# Tuning a minibinder against phosphoribosyl-ATP pyrophosphatase

The target is phosphoribosyl-ATP pyrophosphatase from Chloroflexota.

Target sequence: MRDILDELGEVIETRKRCPTPGSYTARLLANGDEILKKVGEEAVEVILAGKGQSDQRVIEEAADLLYHLLVLLAYRGLSLDDVRAELARRRH

Starting binder sequence: MSELERVRERAERLKDKYFAKVIELMRRGSSLDKIVFIAQKMLVLKNALEEGVSDVEELKRIIENVPNMTNEEAARLQQYYSAKRPRRYIQ

Here is the predicted structure of the unmutated complex.
């Protein structure tokens, strides 16, 4: 079953291969340090949401963090499937 | 370089300074309340920059006020700009 994270990963891969001018994803993929900064910043947003904000805010910031993690993976030539495999290994 | 671009660069540098402080506090094992207080200041700047505040005087005021904001002021403003920022992952 294909879900939204796999679809988003495909969009990100397309921007990596064929950068679209004006695309936020393409801009991030052009600068790995910016990707790293965004991951850290969104993680801090998740911390604040989890400590004292609504469930909806937690969902929103978790989605932002996941997106930037997918961009980091693509930047490094990795995919969500690599993460799934690692987690599967840890179950046993 | 326009005045807006220069002021945005100042805001970016201040945001990065607070981000570094958040990281330092985490590494030292500081209390979550202290970490959150500094993180709120960082995020006011981050979210204002992402919302695309184009009023030079508004952005200057944010830069000038953030260091002295109380915890309550920072929390309120952080949430205000967070709600306004675009969530576009398109294209």
């Amino acid at each position: 079953m294909r879900d939204i994270l796999d679809e988003l990963g495909e969009v990100i891969e397309t921007r990596k291969r064929c950068p679209t001018p004006g695309s936020y994803t393409a801009r991030l993929l052009a600068n790995g340090d910016e990707i790293l900064k965004k991951v850290g910043e969104e993680a801090v947003e998740v911390i604040l949401a989890g400590k004292g904000q609504s469930d909806q805010r937690v969902i929103e910031e978790a989605a932002d963090l996941l997106y930037h993690l997918l961009v980091l993976l693509a930047y490094r030539g990795l995919s969500l499937d690599d993460v799934r495999a690692e987690l599967a290994r840890r179950r046993h | 370089m326009s005045e807006l671009e220069r002021v945005r660069e100042r805001a970016e540098r201040l945001k990065d300074k607070y981000f570094a402080k958040v990281i330092e506090l985490m590494r030292r094992g500081s209390s979550l309340d202290k970490i959150v207080f500094i993180a709120q200041k960082m995020l006011v700047l981050k979210n204002a920059l992402e919302e695309g505040v184009s009023d030079v005087e508004e952005l200057k005021r944010i830069i000038e006020n953030v260091p002295n904001m109380t915890n309550e002021e920072a929390a309120r403003l952080q949430q205000y700009y967070s709600a306004k920022r675009p969530r576009r992952y398109i294209q």

All structures and binding effects here are computed predictions rather than measurements.

## Trial 1: F19L and I90F

What is the net effect on binding when the starting binder takes on F19L and I90F? A large predicted gain. This variant becomes the template, the best design so far, on which further mutations are made.

In the binder's tail loop, I90 only grazes target S23, whereas F90 packs against target I4, E7 and L8. That partly hydrophobic patch plausibly suits an aromatic ring. In helix 1, L19 keeps phenylalanine's contact with target G40 and adds K37. Binder Y89 also gains packing against target Y24 and H68. The mutations arrive together, so neither can claim the gain alone.

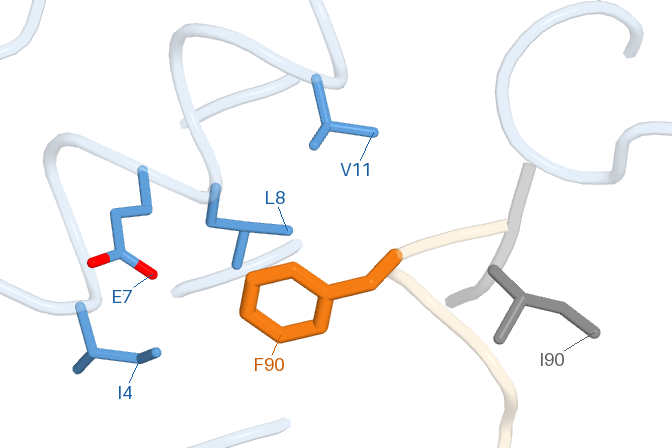
I90F beside target I4, E7, L8 and V11, with the old side chain gray, the new one orange and target residues blue. These views use one predicted model apiece and draw its polar contacts as dashes; the text follows the consensus of the predictions, so the two can differ.

## Trial 2: K46H

Is K46H likely to harm binding? Yes, it is predicted to weaken it, and the template keeps its lysine.

K46, in binder helix 2, lies against target E41 and forms salt bridges with E42 and E45. Histidine packs against target K38 and E41 and hydrogen-bonds to E41 and E42, but the salt bridges disappear. This acidic cluster probably prefers a long, positive side chain to a shorter, mostly neutral one.

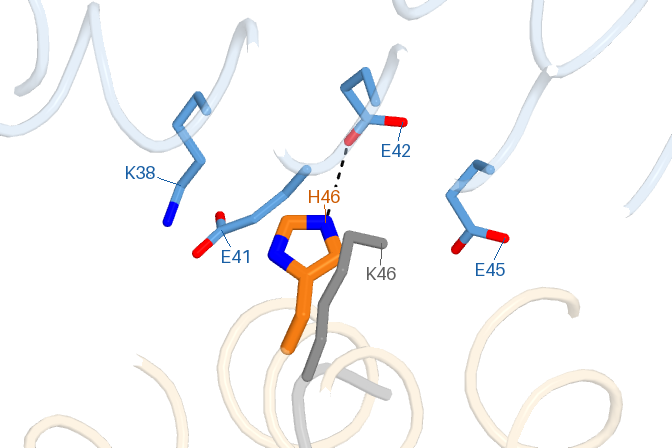
K46H among target K38, E41, E42 and E45.

## Trial 3: A39L and Q91Y

Is the variant with A39L and Q91Y an improvement or a regression? A large predicted regression, so it is set aside.

In the template, A39 on helix 2 just brushes target V44 and L48, and the terminal Q91 makes a backbone hydrogen bond with target R15. The variant cannot be placed reliably on the target, leaving no new contacts to interpret. Leucine may crowd the interface, but either mutation could be responsible.

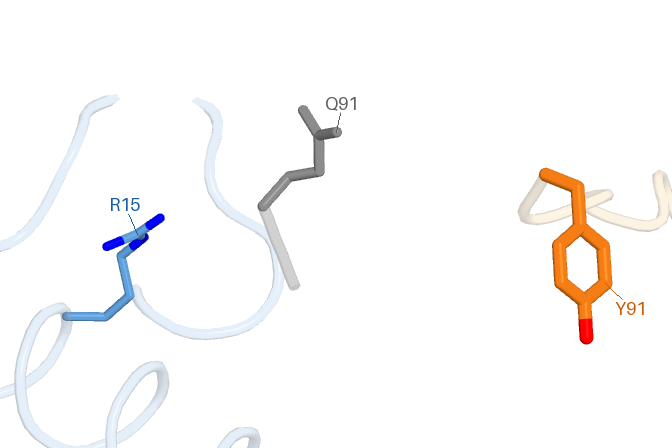
Q91Y near target R15, with the variant laid onto the template's pose.

## Trial 4: D33P

What's D33P likely to do to binding? Diminish it, according to the prediction, so D33 stays.

D33, in binder helix 2, forms a salt bridge with target K51, while proline makes no lasting contact. The lost bridge need not be the cause. Proline lacks a backbone amide hydrogen and restricts the chain's geometry, so it may disturb the helix that carries much of the interface.

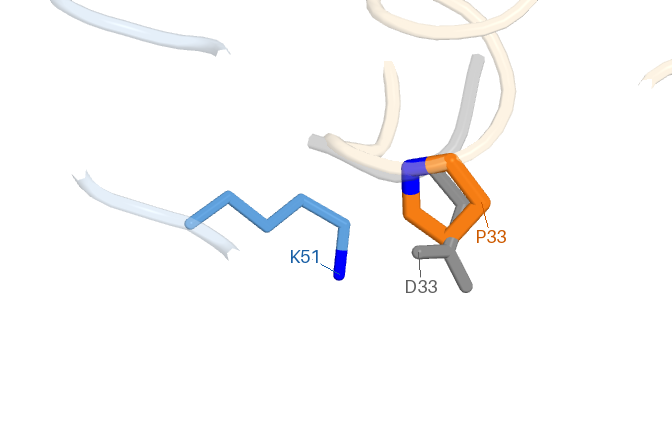
D33P beside target K51.

## Trial 5: Y89F and F90L

Does binding survive Y89F and F90L intact? No, it is predicted to weaken, and both mutations are dropped.

Binder Y89 rests against target Y24, D64, Y67 and H68 and hydrogen-bonds to D64, while F90 covers target I4, E7 and L8. Afterward, F89 merely skims target L8, and L90 skims V11 and T25. The tail's lost packing probably explains the result, though this trial cannot divide the blame.

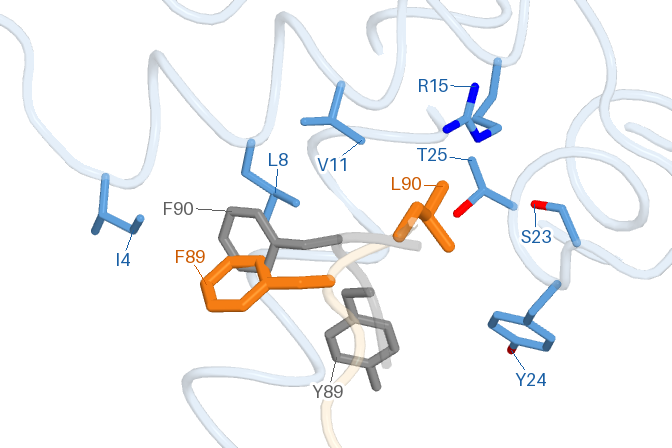
Y89F and F90L with target I4, L8, V11, R15, S23, Y24 and T25.

## Trial 6: A39I

Which bin does A39I belong in: stronger binder, weaker binder or no change? A much weaker predicted binder, so the template stands.

Where alanine hardly reaches target V44 and L48, isoleucine packs against both and against I47. Its neighbors on helix 2 lose out, however: binder V36 leaves target L48, and binder L43 leaves target V44. A bulky, branched side chain here seems to wedge the helices apart even as it makes contacts of its own.

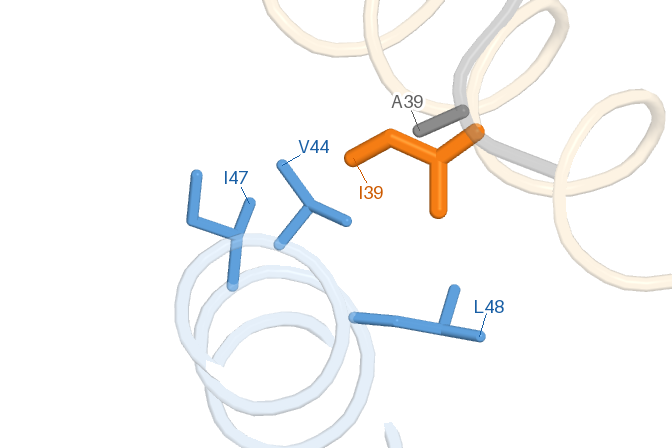
A39I facing target V44, I47 and L48.

## Trial 7: D33E

What is the net effect of giving the template D33E? No net effect on predicted binding, and the mutation is not kept.

Glutamate preserves the charge but loses aspartate's salt bridge with target K51 and finds no steady replacement. The bridge therefore looks dispensable, which suggests that proline's cost at this position comes from its effect on the backbone.

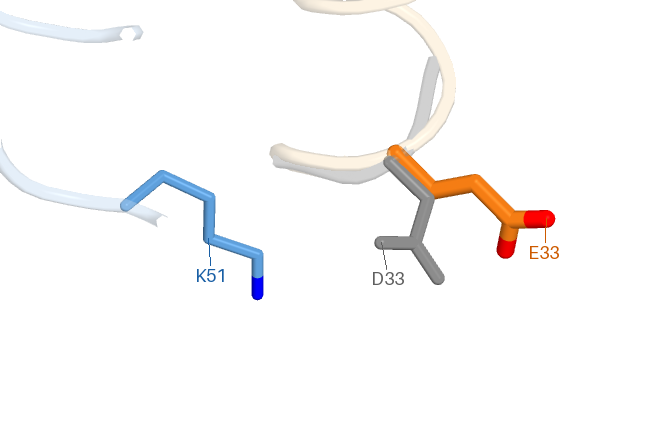
D33E beside target K51.

## Trial 8: A39P and M42R

Are A39P and M42R likely to be harmful? Yes, the predicted harm to binding is severe, and neither is kept.

Both sit in binder helix 2, where A39 lightly touches target V44 and L48, and M42 packs against target E41 and V44. The variant yields no trustworthy bound structure. Proline could kink the helix, and arginine would put a charge beside the target's hydrophobic V44, but the two effects cannot be separated.

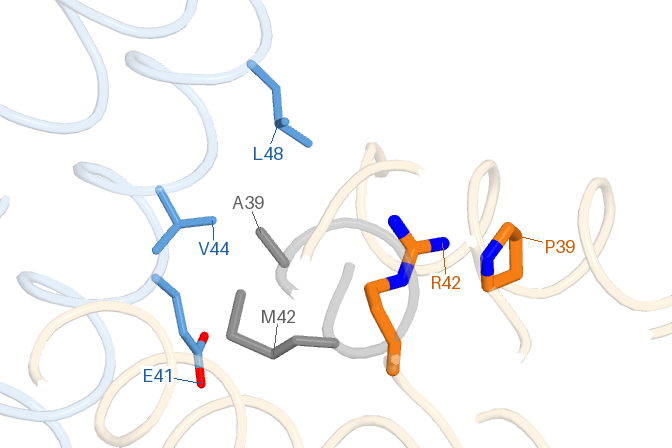
M42R and A39P near target E41, V44 and L48, with the variant laid onto the template's pose.

## Trial 9: Q40N and N68K

Do Q40N and N68K make an improvement or a regression? Neither; predicted binding is on par with the template, which stays.

Shortening Q40 in helix 2 reduces its packing against target L48 to a glancing touch. Binder position 68 lies in a loop and has no regular target partner as either asparagine or lysine. Close packing from position 40 appears to be optional.

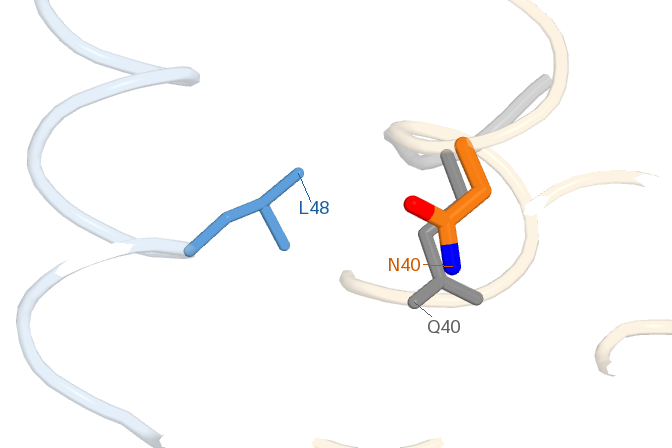
Q40N beside target L48.

## Trial 10: A39G and E51A

What are A39G and E51A likely to do to binding? They are predicted to enhance it, and both join the template.

Glycine, like alanine, only grazes target V44 and L48. Position 51, further along helix 2, has no steady contact before or after. Elsewhere, binder N47 gains a hydrogen bond and R85 a salt bridge with target E45, while binder D33 loses its bridge to target K51. Removing a methyl group may let the helix settle closer, and removing a negative charge may suit the acidic target face. Either could contribute.

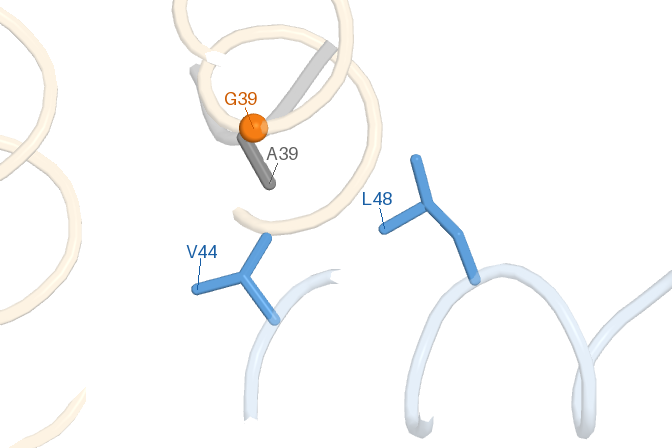
A39G facing target V44 and L48.

## Trial 11: M26W and Q40Y

Does binding come through M26W and Q40Y intact? No, it weakens sharply in the prediction, and the pair is discarded.

In helix 1, M26 scarcely reaches target I47, whereas tryptophan packs against it. Y40 lies against target L48, as glutamine does. Meanwhile, binder L19 loses its packing with target K37 and E41. One or both of the large rings may prop the binder away from the target.

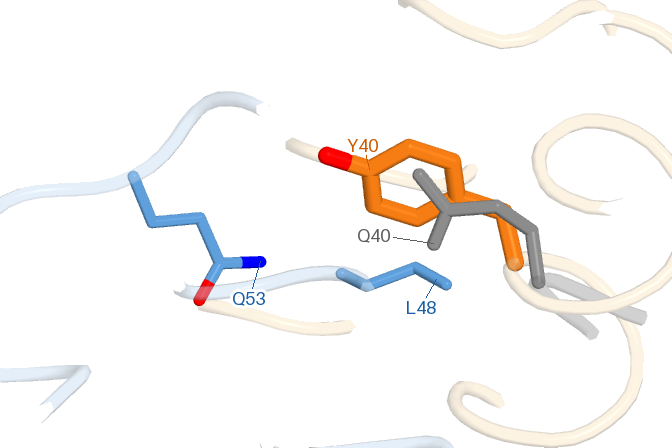
Q40Y with target L48 and Q53.

## Trial 12: L43A

Does L43A sort as a stronger binder, a weaker binder or no change? A stronger predicted binder, and it becomes the template.

L43, in helix 2, packs against target V44, E45 and L48, while alanine only brushes E45 and L48. With the smaller residue, binder V36 reaches target K51, and binder Q78 hydrogen-bonds to target E45 and Q53, although binder R85 loses its bridge to E45. Trimming this side chain probably lets the surrounding surfaces fit better.

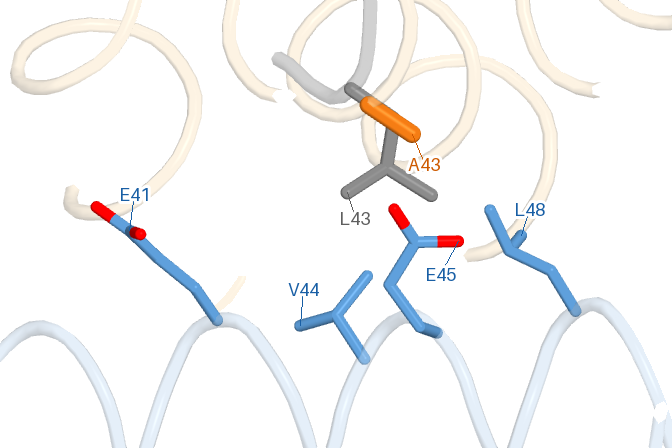
L43A facing target E41, V44, E45 and L48.

## Trial 13: Q78S and Y89F

What is the net effect of adding Q78S and Y89F? Essentially none on predicted binding, so the template is unchanged.

In helix 4, serine gives up Q78's hydrogen bonds to target E45 and Q53. In the tail, F89 still packs against target D64 and Y67, but loses Y24, H68 and the hydrogen bond to D64. These interactions seem expendable, which points toward F90L as the likelier problem in trial 5.

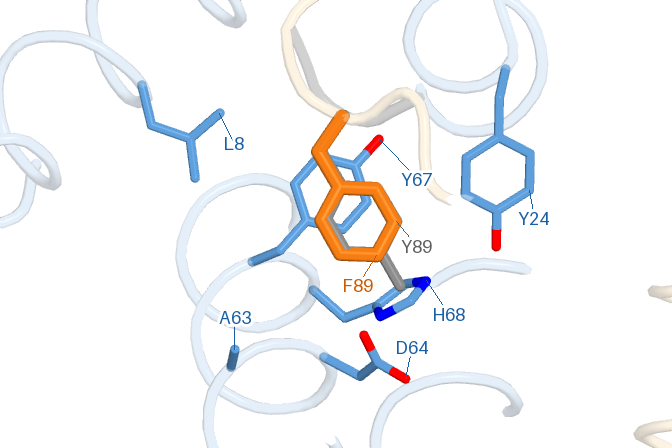
Y89F with target L8, Y24, A63, D64, Y67 and H68.

## Trial 14: L19K and Q40I

Are L19K and Q40I likely to hurt binding? Yes, the prediction is worse, and neither is carried forward.

K19 retains leucine's packing against target E41 and adds a salt bridge to it, but binder D16 loses its bridge to target K37. I40 contacts target L48, as Q40 does. The lysine may unsettle nearby charge pairs, or the branched isoleucine may fit awkwardly. The contacts do not settle which.

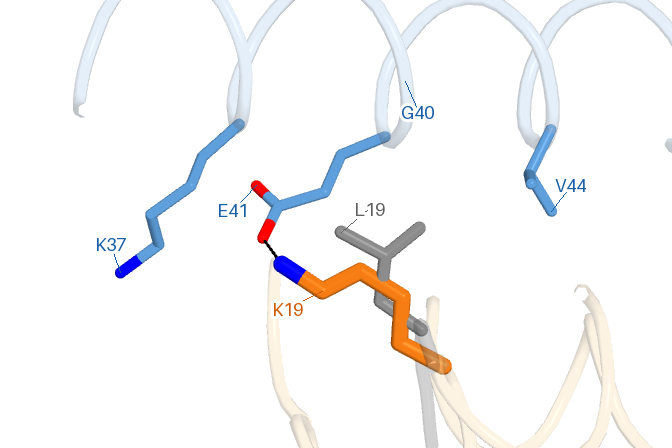
L19K among target K37, G40, E41 and V44.

## Trial 15: Q79T and Y89V

Is the variant with Q79T and Y89V an improvement or a regression? Neither; it is predicted to bind about as well, and the template holds.

In helix 4, T79 loses glutamine's packing against target Q53. V89 gives up all of tyrosine's contacts with target Y24, D64, Y67 and H68. New packing of binder L19 against target K37 and G40, and of binder Q78 against target L48, may compensate. Either way, Y89 seems less important than its contacts suggest.

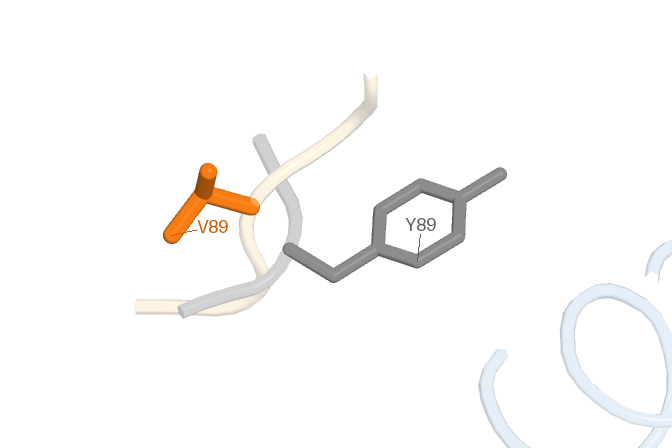
Y89V, with the old binder laid onto the new pose and no target residue close enough to draw.

## Trial 16: R87H

What's R87H likely to do to binding? Next to nothing, the prediction says, so R87 remains.

This tail arginine forms salt bridges with target E61 and D64 but also sits near the target's positive R57. Histidine makes no persistent contact. Losing attraction and repulsion together may roughly cancel out.

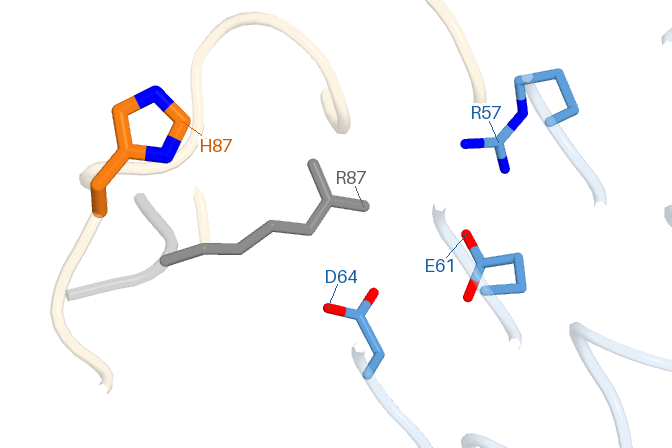
R87H near target R57, E61 and D64.

## Trial 17: L19F and Q79A

Does binding survive L19F and Q79A intact? Yes, predicted binding is about the same, and the template stays as it is.

Restoring phenylalanine extends position 19's packing from target E41 to G40 and V44 as well, while A79 loses glutamine's contact with target Q53. Unless these effects offset each other, position 19 accepts either hydrophobic residue, hinting that I90F matters more in trial 1.

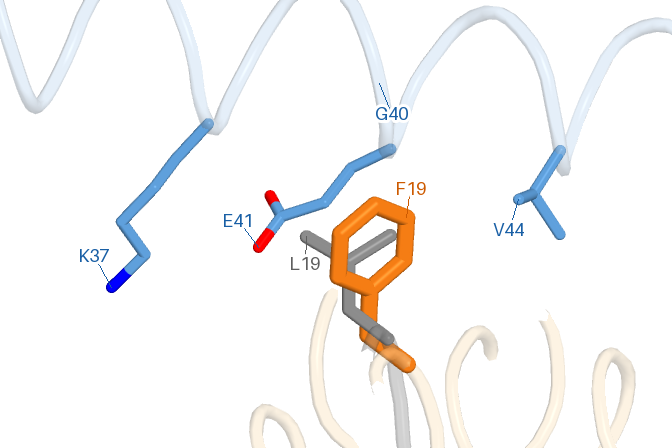
L19F among target K37, G40, E41 and V44.

## Trial 18: A43L and Y89W

Where do A43L and Y89W land: stronger binder, weaker binder or no change? A weaker predicted binder, so both are dropped.

Leucine replaces alanine's light touch with packing against target V44, E45 and L48, and binder Q78 loses its hydrogen bond to target E45. W89 reproduces tyrosine's contacts, including the hydrogen bond to target D64. Given trial 12, renewed bulk at position 43 is the likelier cause.

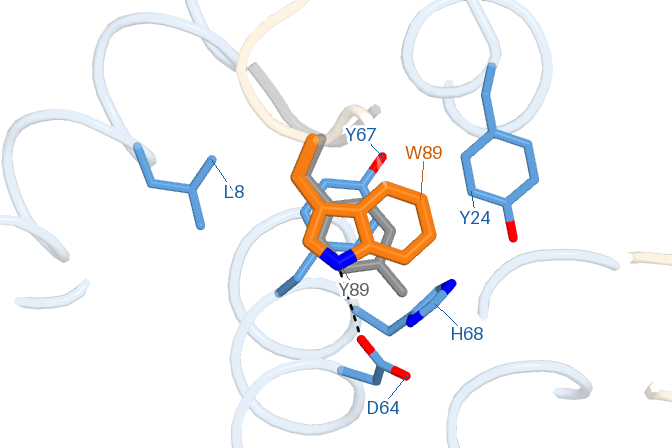
Y89W with target L8, Y24, D64, Y67 and H68.

## Trial 19: S82H

What is the net effect when the template is altered by S82H? No net change in predicted binding, so serine stays.

S82, in helix 4, hydrogen-bonds to target R57. Histidine packs against target R57 and E60 and hydrogen-bonds to E61 and D64, while binder R85 loses its salt bridge with target E42. The new polar contacts may only repay that loss and the cost of displacing water.

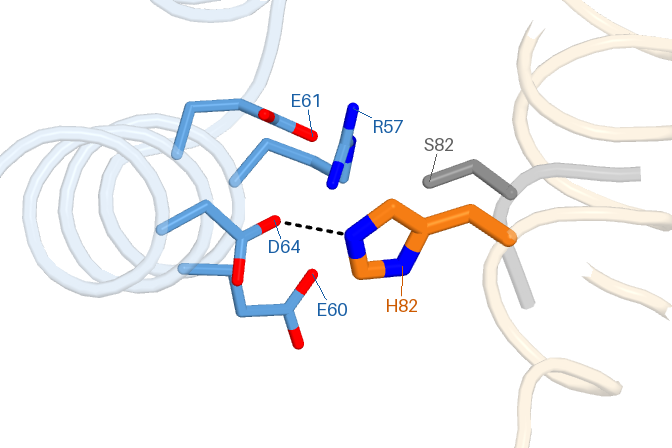
S82H with target R57, E60, E61 and D64.

## The final design

The best design overall is the template from trial 12, carrying F19L, A39G, L43A, E51A and I90F. It is predicted to bind far better than the start, with a confidently modelled interface.

Final binder sequence: MSELERVRERAERLKDKYLAKVIELMRRGSSLDKIVFIGQKMAVLKNALEAGVSDVEELKRIIENVPNMTNEEAARLQQYYSAKRPRRYFQ

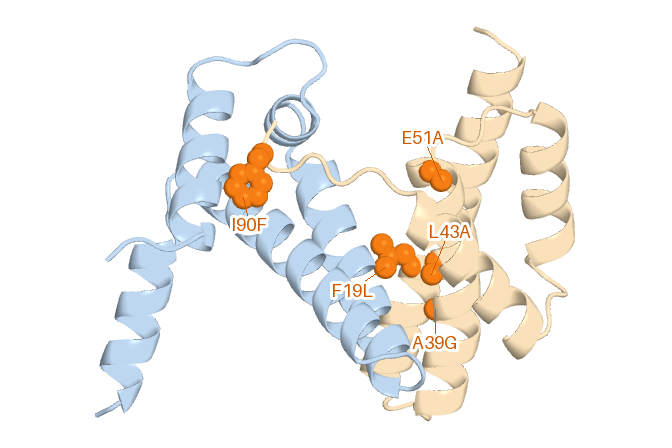
The whole final complex, with the target pale blue, the binder pale orange and side chains that differ from the start as orange spheres.

## What this target wants from a binder

The predictions favor small residues where binder helix 2 meets target V44 and L48. Alanine beats leucine at position 43, and alanine or glycine suits position 39, though glycine's benefit is not separated from that of E51A. Around them, binder L32, V36 and M42 supply hydrophobic packing, and position 19 appears to take leucine or phenylalanine.

They also favor a long, positive side chain at binder position 46, facing target E42 and E45. In the tail, phenylalanine at position 90 appears to suit the patch at target I4 and L8, although that evidence comes from paired mutations. Binder positions 33, 78, 79, 87 and 89 can lose their contacts at little predicted cost, and extra contacts at 82 bring no gain.

The predictions argue against bulk at binder positions 39 and 43, proline in helix 2 and giving up the charge of K46. Large rings at 26 and 40, and L19K with Q40I, also fare poorly as pairs. On this target, leaving room for the helices to fit together appears to matter more than adding contacts.